The target is a plasmid pRiA4b Orf3-like domain-containing protein from Chitinophaga.

Target sequence: MIYQFLITLKESDPLVWRRIAVPADYTLYKLHMAIQGAFGWENSHLFQFSQTGFMDKICYGYPGDDIDPEVTTIDARKTKVSRIFKKEGQTYCYIYDFGDGWDHQIIFEKTLAGDLNAPYCIDGKGACPPEDVGGLSGYYQMVKILNKKSHPGKAQYIQWLGLVDGEKWNAELCSIRETNKRLLLLAK

Starting binder sequence: GFEEFKAKALELIEALKTNVPAAVEIAKDLTEHTSSFLPEIKNEEEAHELLEEIFEEIMNIEETEETKEYKFLLRKLFKELKHVLNQ

Predicted structure:
Amino acid sequence: MIYQFLITLKESDPLVWRRIAVPADYTLYKLHMAIQGAFGWENSHLFQFSQTGFMDKICYGYPGDDIDPEVTTIDARKTKVSRIFKKEGQTYCYIYDFGDGWDHQIIFEKTLAGDLNAPYCIDGKGACPPEDVGGLSGYYQMVKILNKKSHPGKAQYIQWLGLVDGEKWNAELCSIRETNKRLLLLAK
Amino acid sequence: GFEEFKAKALELIEALKTNVPAAVEIAKDLTEHTSSFLPEIKNEEEAHELLEEIFEEIMNIEETEETKEYKFLLRKLFKELKHVLNQ
Repeated sequence: MIYQFLITLKESDPLVWRRIAVPADYTLYKLHMAIQGAFGWENSHLFQFSQTGFMDKICYGYPGDDIDPEVTTIDARKTKVSRIFKKEGQTYCYIYDFGDGWDHQIIFEKTLAGDLNAPYCIDGKGACPPEDVGGLSGYYQMVKILNKKSHPGKAQYIQWLGLVDGEKWNAELCSIRETNKRLLLLAK
Repeated sequence: GFEEFKAKALELIEALKTNVPAAVEIAKDLTEHTSSFLPEIKNEEEAHELLEEIFEEIMNIEETEETKEYKFLLRKLFKELKHVLNQ
């Protein structure tokens, strides 16, 4: 059995989303790693899954770091996706990096027959913001600077991103092939 | 660097005592930029001591109807900051 999810970076412009398929026996931690690979991130920050958003007092993530007595963090490594996602069309929230605030809507689209050895990206749109760029506002500033002919901050972005000199940022660029190369690293 | 991290951390500590809504904005800014400081602060004992002070001041915020949401956010931002620094 395979679960198909639509993962949308909320409030992004142009809209950034990835449609992924994962084994139905995945944990939420494995789903988190699939989303990391789909968005090209490095799993260097905290994450959580929750019903409505960041302010929820019940969430799934790493339970050992709770400092708020009103928050219950359930271990994502021990929670199956099938415990959360029971109906096609069901939505959930995923937040990566509590500072940059990469907030996503998850839609459980459908169950498919078959087996997967790794997560698979079916479709997508938009370029994923780089790790640590400073949230959506930092990302928009980066894009603005990179797309100018000249700016004092441009060379640093070019070097950091590994772009060729004078290269602009294509916010519409989504390579399904490169996305799936990253997801194959999660194969068993 | 470390001096910029220290200046922002001290600003946060002062705001936690005097202006909780402003502390949330300072904490957001600090956590968004911690990765850029990380090479220079990861092994600095003073950086971890500043984190301990930030934690204590967050816990010292009197919880009222006006402060409870801010205190919740500050705890989340502190978790992130601590997580990154301990990477």

Nothing here was measured: every structure and every outcome is a computed prediction.

## Mutant 1: position 72

Changing F to N at position 72, in the binder's fourth helix, made the modelled interaction far weaker. The phenyl ring had rested against target M55, K57 and V71, whereas asparagine reached only F54 and M55. A small polar amide was probably a poor cover for this largely nonpolar patch. The starting sequence remained the working design.

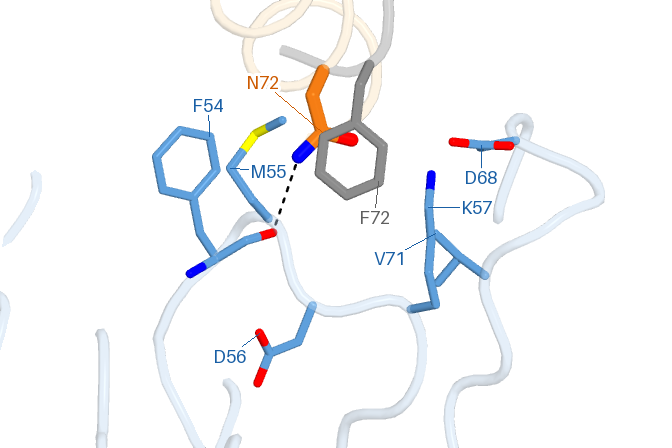
F to N at binder position 72 near target M55, K57 and V71, with the old side chain gray, the new one orange and target residues blue. Throughout, dashed lines are the polar contacts of just the one model drawn; only those that persist from model to model count as bonds in the text.

## Mutant 2: positions 63 and 72

This mutant combined E to L at loop position 63 with F to Y at position 72, and it ranked far worse. Binder E63 had lain near the like-charged target E70, so removing its charge might have seemed helpful. However, the complex could not be modelled reliably, leaving no new contacts to interpret and neither change individually to blame. Both were dropped.

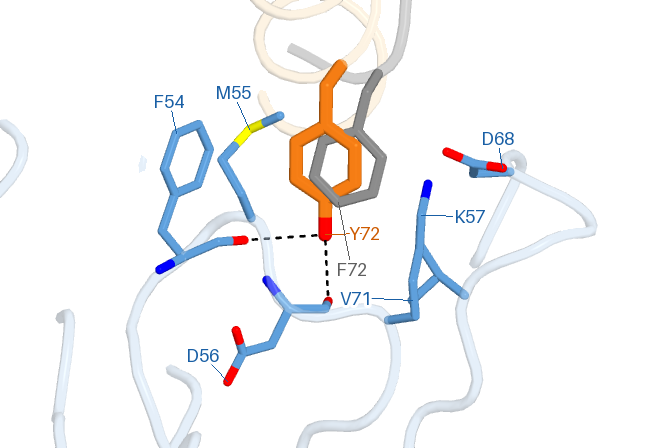
F to Y at binder position 72, with target M55, K57 and V71.

## Mutant 3: position 32

Predicted affinity rose with E to K at position 32, in the second helix. Glutamate had touched target G99 and D100, while lysine lay against G134. With target D100 and D132 nearby, a positive charge plausibly suited this acidic area better, although no salt bridge appeared. K32 entered the working design.

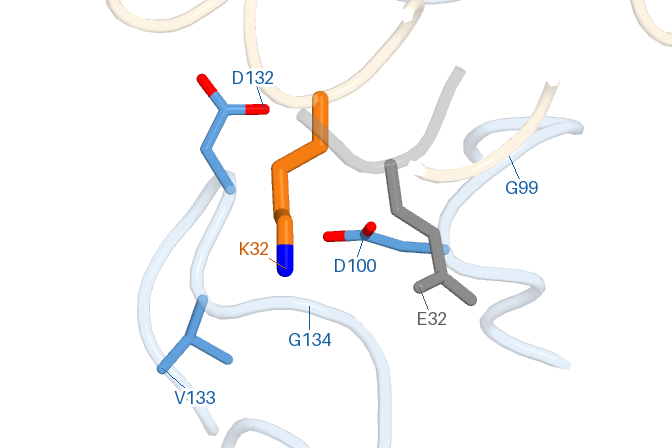
E to K at binder position 32, with target D100, D132 and G134.

## Mutant 4: position 55

In the third helix, F to Y at position 55 was predicted to be neutral. Both rings leaned on target I67, and the added hydroxyl found no partner on the target. The working design kept F55.

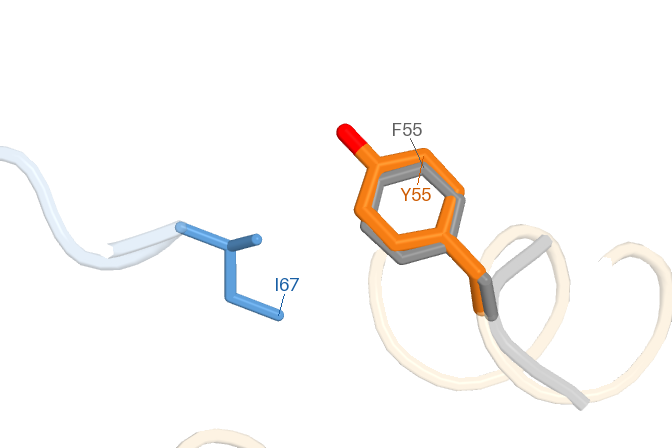
F to Y at binder position 55, beside target I67.

## Mutant 5: position 32

With K to R at position 32, the mutant ranked about the same as the working design. Arginine preserved the positive charge and the contact with target G134, and added a salt bridge to D100. Such bridges can yield little because both charges must shed water. K32 stayed.

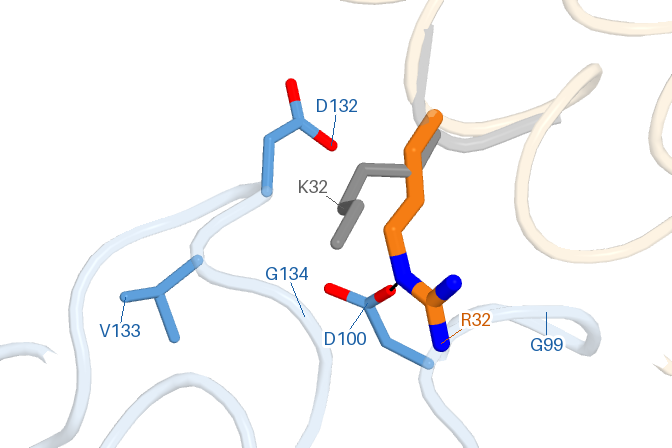
K to R at binder position 32, with target D100 and G134.

## Mutant 6: position 83

H to L at position 83, late in the fourth helix, was predicted to be strongly deleterious. Histidine had touched target H45 and L46, but leucine retained only L46. Elsewhere, binder S35 lost its hydrogen bond to target D132. A flat ring may fit against H45 in a way that a branched chain cannot. H83 was retained.

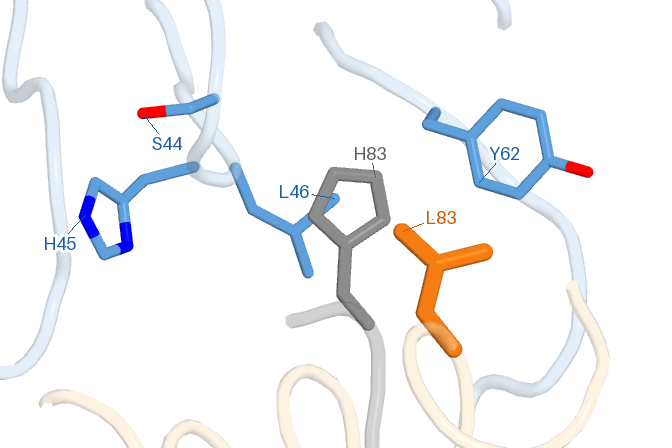
H to L at binder position 83, with target H45 and L46.

## Mutant 7: position 80

Predicted affinity fell after E to H at position 80, also in the fourth helix. Histidine still hydrogen-bonded to target H45 and removed a negative charge beside D97, but it lost glutamate's hydrogen bonds to the backbone of target L46 and F98. Those bonds, well suited to a carboxylate, apparently outweighed any repulsion. The change was discarded.

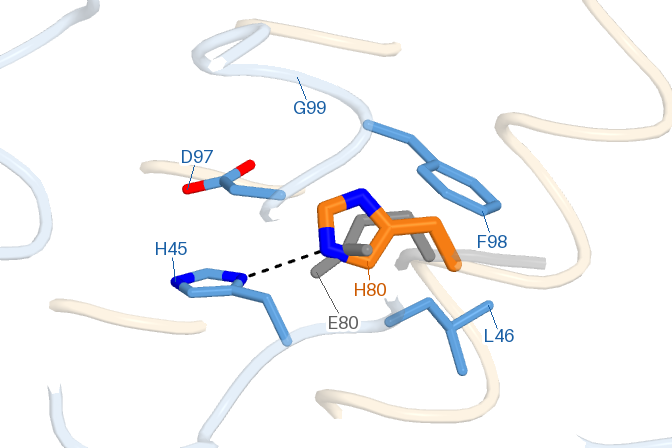
E to H at binder position 80, with target H45, L46, D97 and F98.

## Mutant 8: position 76

Changing K to L at position 76, in the middle of the fourth helix, was predicted to impair binding severely. Leucine kept lysine's contacts with target F54 and F98 but could not hydrogen-bond to Q48. Lysine seemed to do two jobs, laying its carbon chain against the rings and offering its amine to a polar partner. It stayed in place.

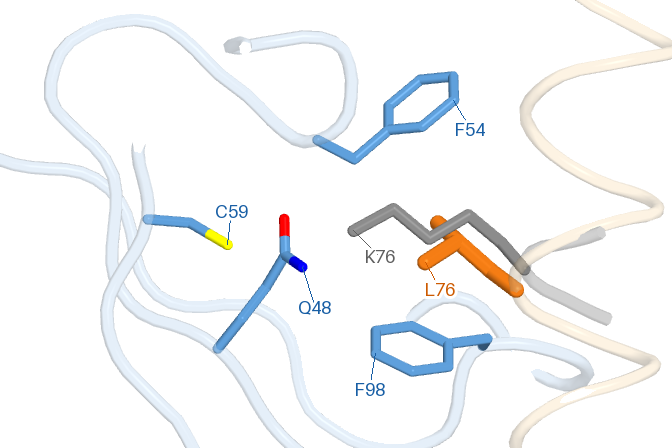
K to L at binder position 76, with target Q48, F54 and F98.

## Mutant 9: position 55

F to L at position 55 left predicted affinity essentially unchanged. Leucine touched target I67 as phenylalanine and tyrosine had, suggesting that this nonpolar contact did not require a ring. The change was not adopted.

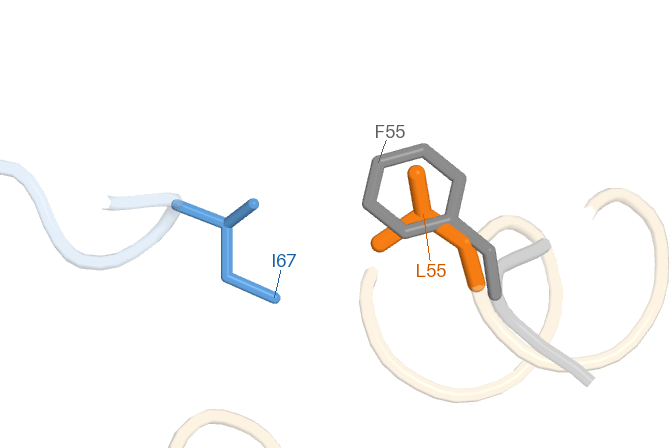
F to L at binder position 55, beside target I67.

## Mutant 10: position 77

The mutant with L to Q at position 77, in the fourth helix, ranked worse. Leucine had only grazed target F98 and G99, and glutamine gained a hydrogen bond to the G99 backbone. Meanwhile, binder E69 and L73 both lost contact with target M55, so the new bond may have come at the expense of packing along the helix. L77 was kept.

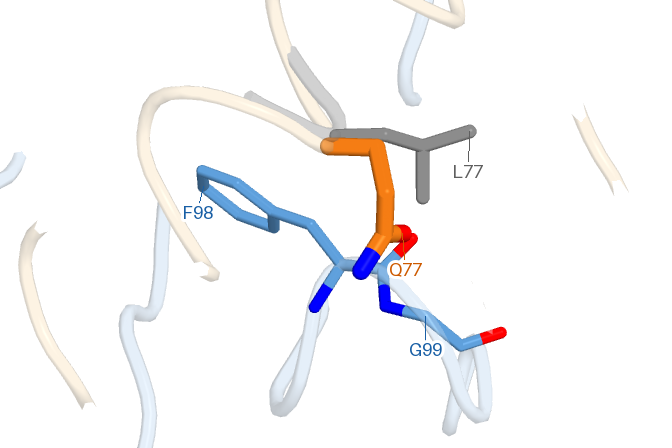
L to Q at binder position 77, with target F98 and G99.

## Mutant 11: position 82

The modelled interaction held steady with K to R at position 82, in the fourth helix. Lysine already formed a salt bridge with target D65. Arginine kept it and added packing and a backbone hydrogen bond to the same residue, with no evident gain. K82 remained.

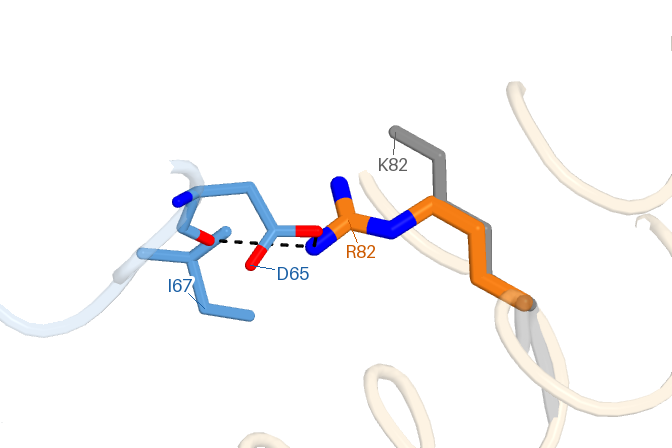
K to R at binder position 82, with target D65 and I67.

## Mutant 12: position 36

S to L at position 36, in the second helix, was predicted to improve binding. Serine had scarcely reached target D132, whereas leucine settled against both D132 and W160. The larger nonpolar side chain probably covered surface that serine had left open. L36 joined K32 in the working design.

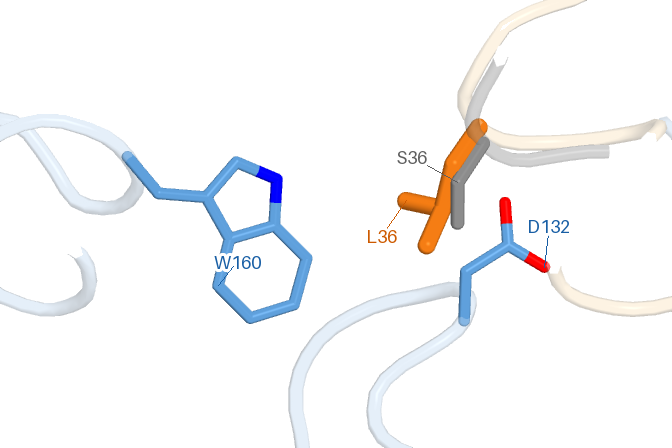
S to L at binder position 36, with target D132 and W160.

## Mutant 13: positions 28 and 79

Together, K to R at position 28 and K to T at position 79 were predicted to be deleterious. In the second helix, R28 exchanged packing against target G99 for a hydrogen bond to its backbone. In the fourth, T79 still touched target L46 and D65 but lost lysine's salt bridge to D66 and hydrogen bond to the Y62 backbone. Those losses offered a plausible explanation, though neither change was tested alone. Neither was carried forward.

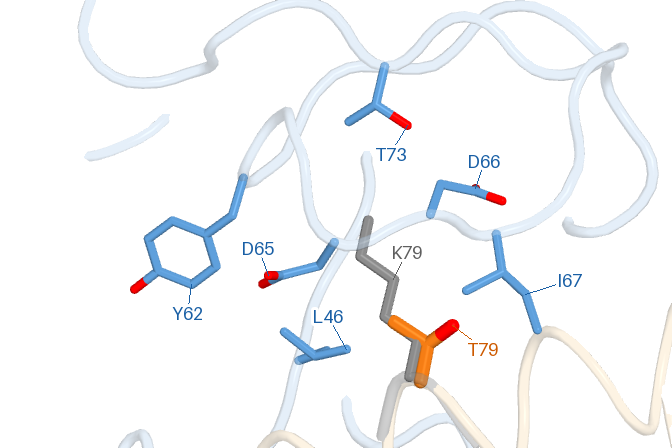
K to T at binder position 79, with target L46, Y62, D65 and D66.

## Mutant 14: positions 32 and 73

When K to R at position 32 was paired with L to I at position 73, the modelled interaction got stronger. Binder K32 had by now been resting against target D132; arginine kept that contact, hydrogen-bonded to the D132 backbone and reached G134. In the fourth helix, I73 touched target F54 and M55, where leucine in the working design had touched only F54. Binder K76 also gained a hydrogen bond to the target F54 backbone.

Arginine alone had been neutral in mutant 5, which hinted at a role for isoleucine, but that comparison preceded L36 and could not settle the credit. Both changes entered the working design.

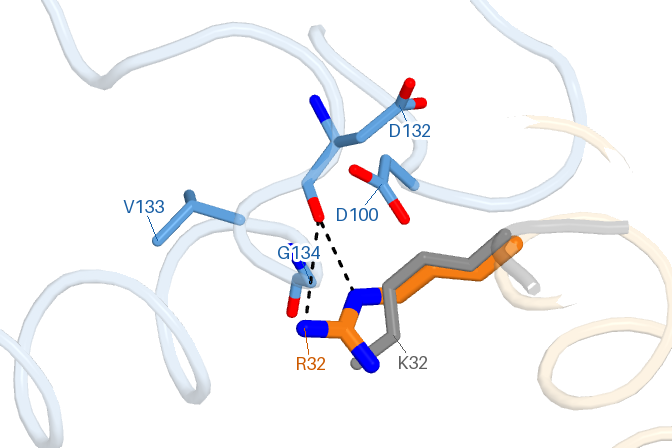
K to R at binder position 32, with target D132 and G134.

## Mutant 15: position 76

With K to W at position 76, predicted affinity fell sharply. Tryptophan touched target F54, F98 and additionally V71, but gave up the hydrogen bonds to Q48 and the F54 backbone. As with leucine, nonpolar contact apparently could not replace lysine's amine. K76 stayed.

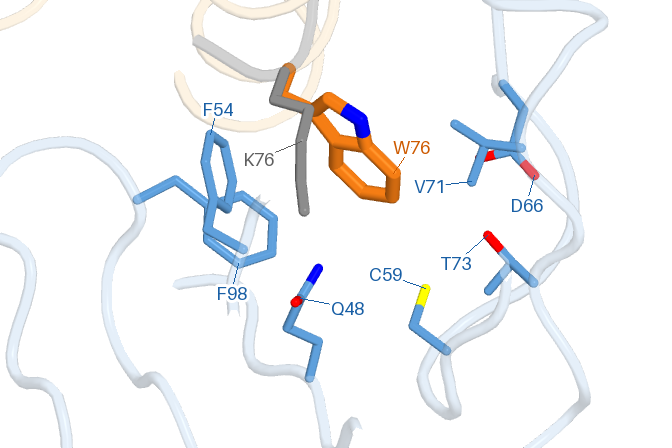
K to W at binder position 76, with target Q48, F54, V71 and F98.

## Mutant 16: positions 37 and 83

F to H at position 37 and H to F at position 83 were jointly predicted to be neutral. Position 37, in the second helix, had no consistent target contact with either side chain. Binder F83 kept histidine's contacts with target H45 and L46 and added S44 and Y62. Set beside leucine's poor showing, this suggested a preference for a ring, although the paired change could have masked an effect. Neither change was kept.

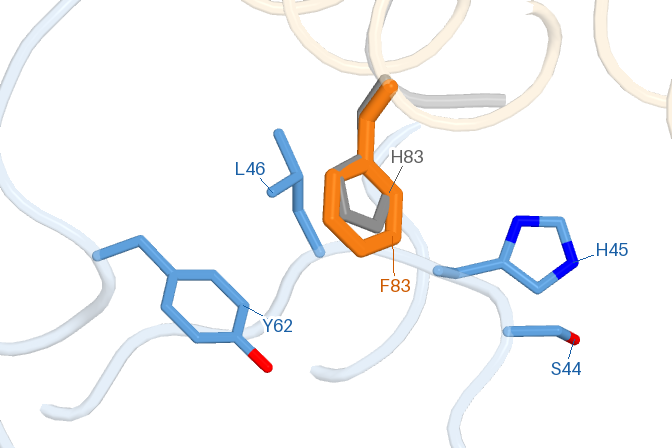
H to F at binder position 83, with target S44, H45, L46 and Y62.

## The resulting design

Mutant 14 was the best overall and ranked far better than the start, with a confidently predicted interface. It carried E to R at position 32, S to L at position 36 and L to I at position 73.

Final binder sequence: GFEEFKAKALELIEALKTNVPAAVEIAKDLTRHTSLFLPEIKNEEEAHELLEEIFEEIMNIEETEETKEYKFILRKLFKELKHVLNQ

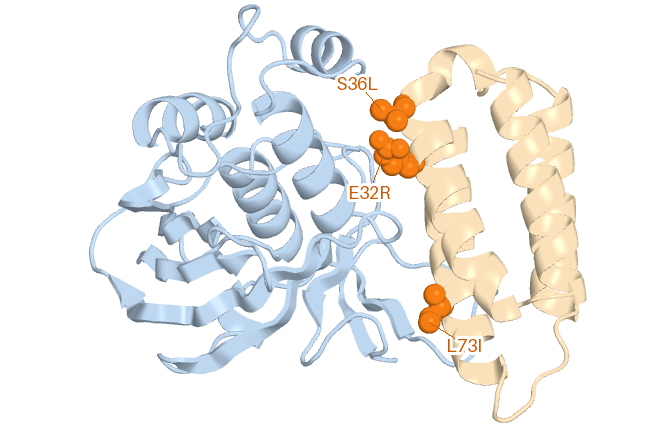
The whole final complex, with the target pale blue, the binder pale orange and side chains that differ from the start as orange spheres.

## What the predictions favored

The binder's fourth helix carried most of the interface, lying mainly against target loops. The predictions favored phenylalanine at position 72 against target M55 and V71, and lysine at 76 to combine packing with a hydrogen bond to target Q48. They also favored glutamate at 80 to bond with the target backbone, and probably a ring at 83 beside target H45. Support for isoleucine at 73 and lysine at 79 came only from paired changes.

On the second helix, the preferred residues were a positive one at position 32, near the target's acidic loops, and leucine at 36, beside target D132. Binder position 55 tolerated phenylalanine, tyrosine or leucine, and 82 accepted lysine or arginine.

The predictions argued against a small polar residue at 72, hydrophobic replacements at 76, glutamine at 77, histidine at 80 and leucine at 83. An extra hydrogen bond or salt bridge did not reliably raise predicted affinity, so each new contact had to be weighed against those it displaced.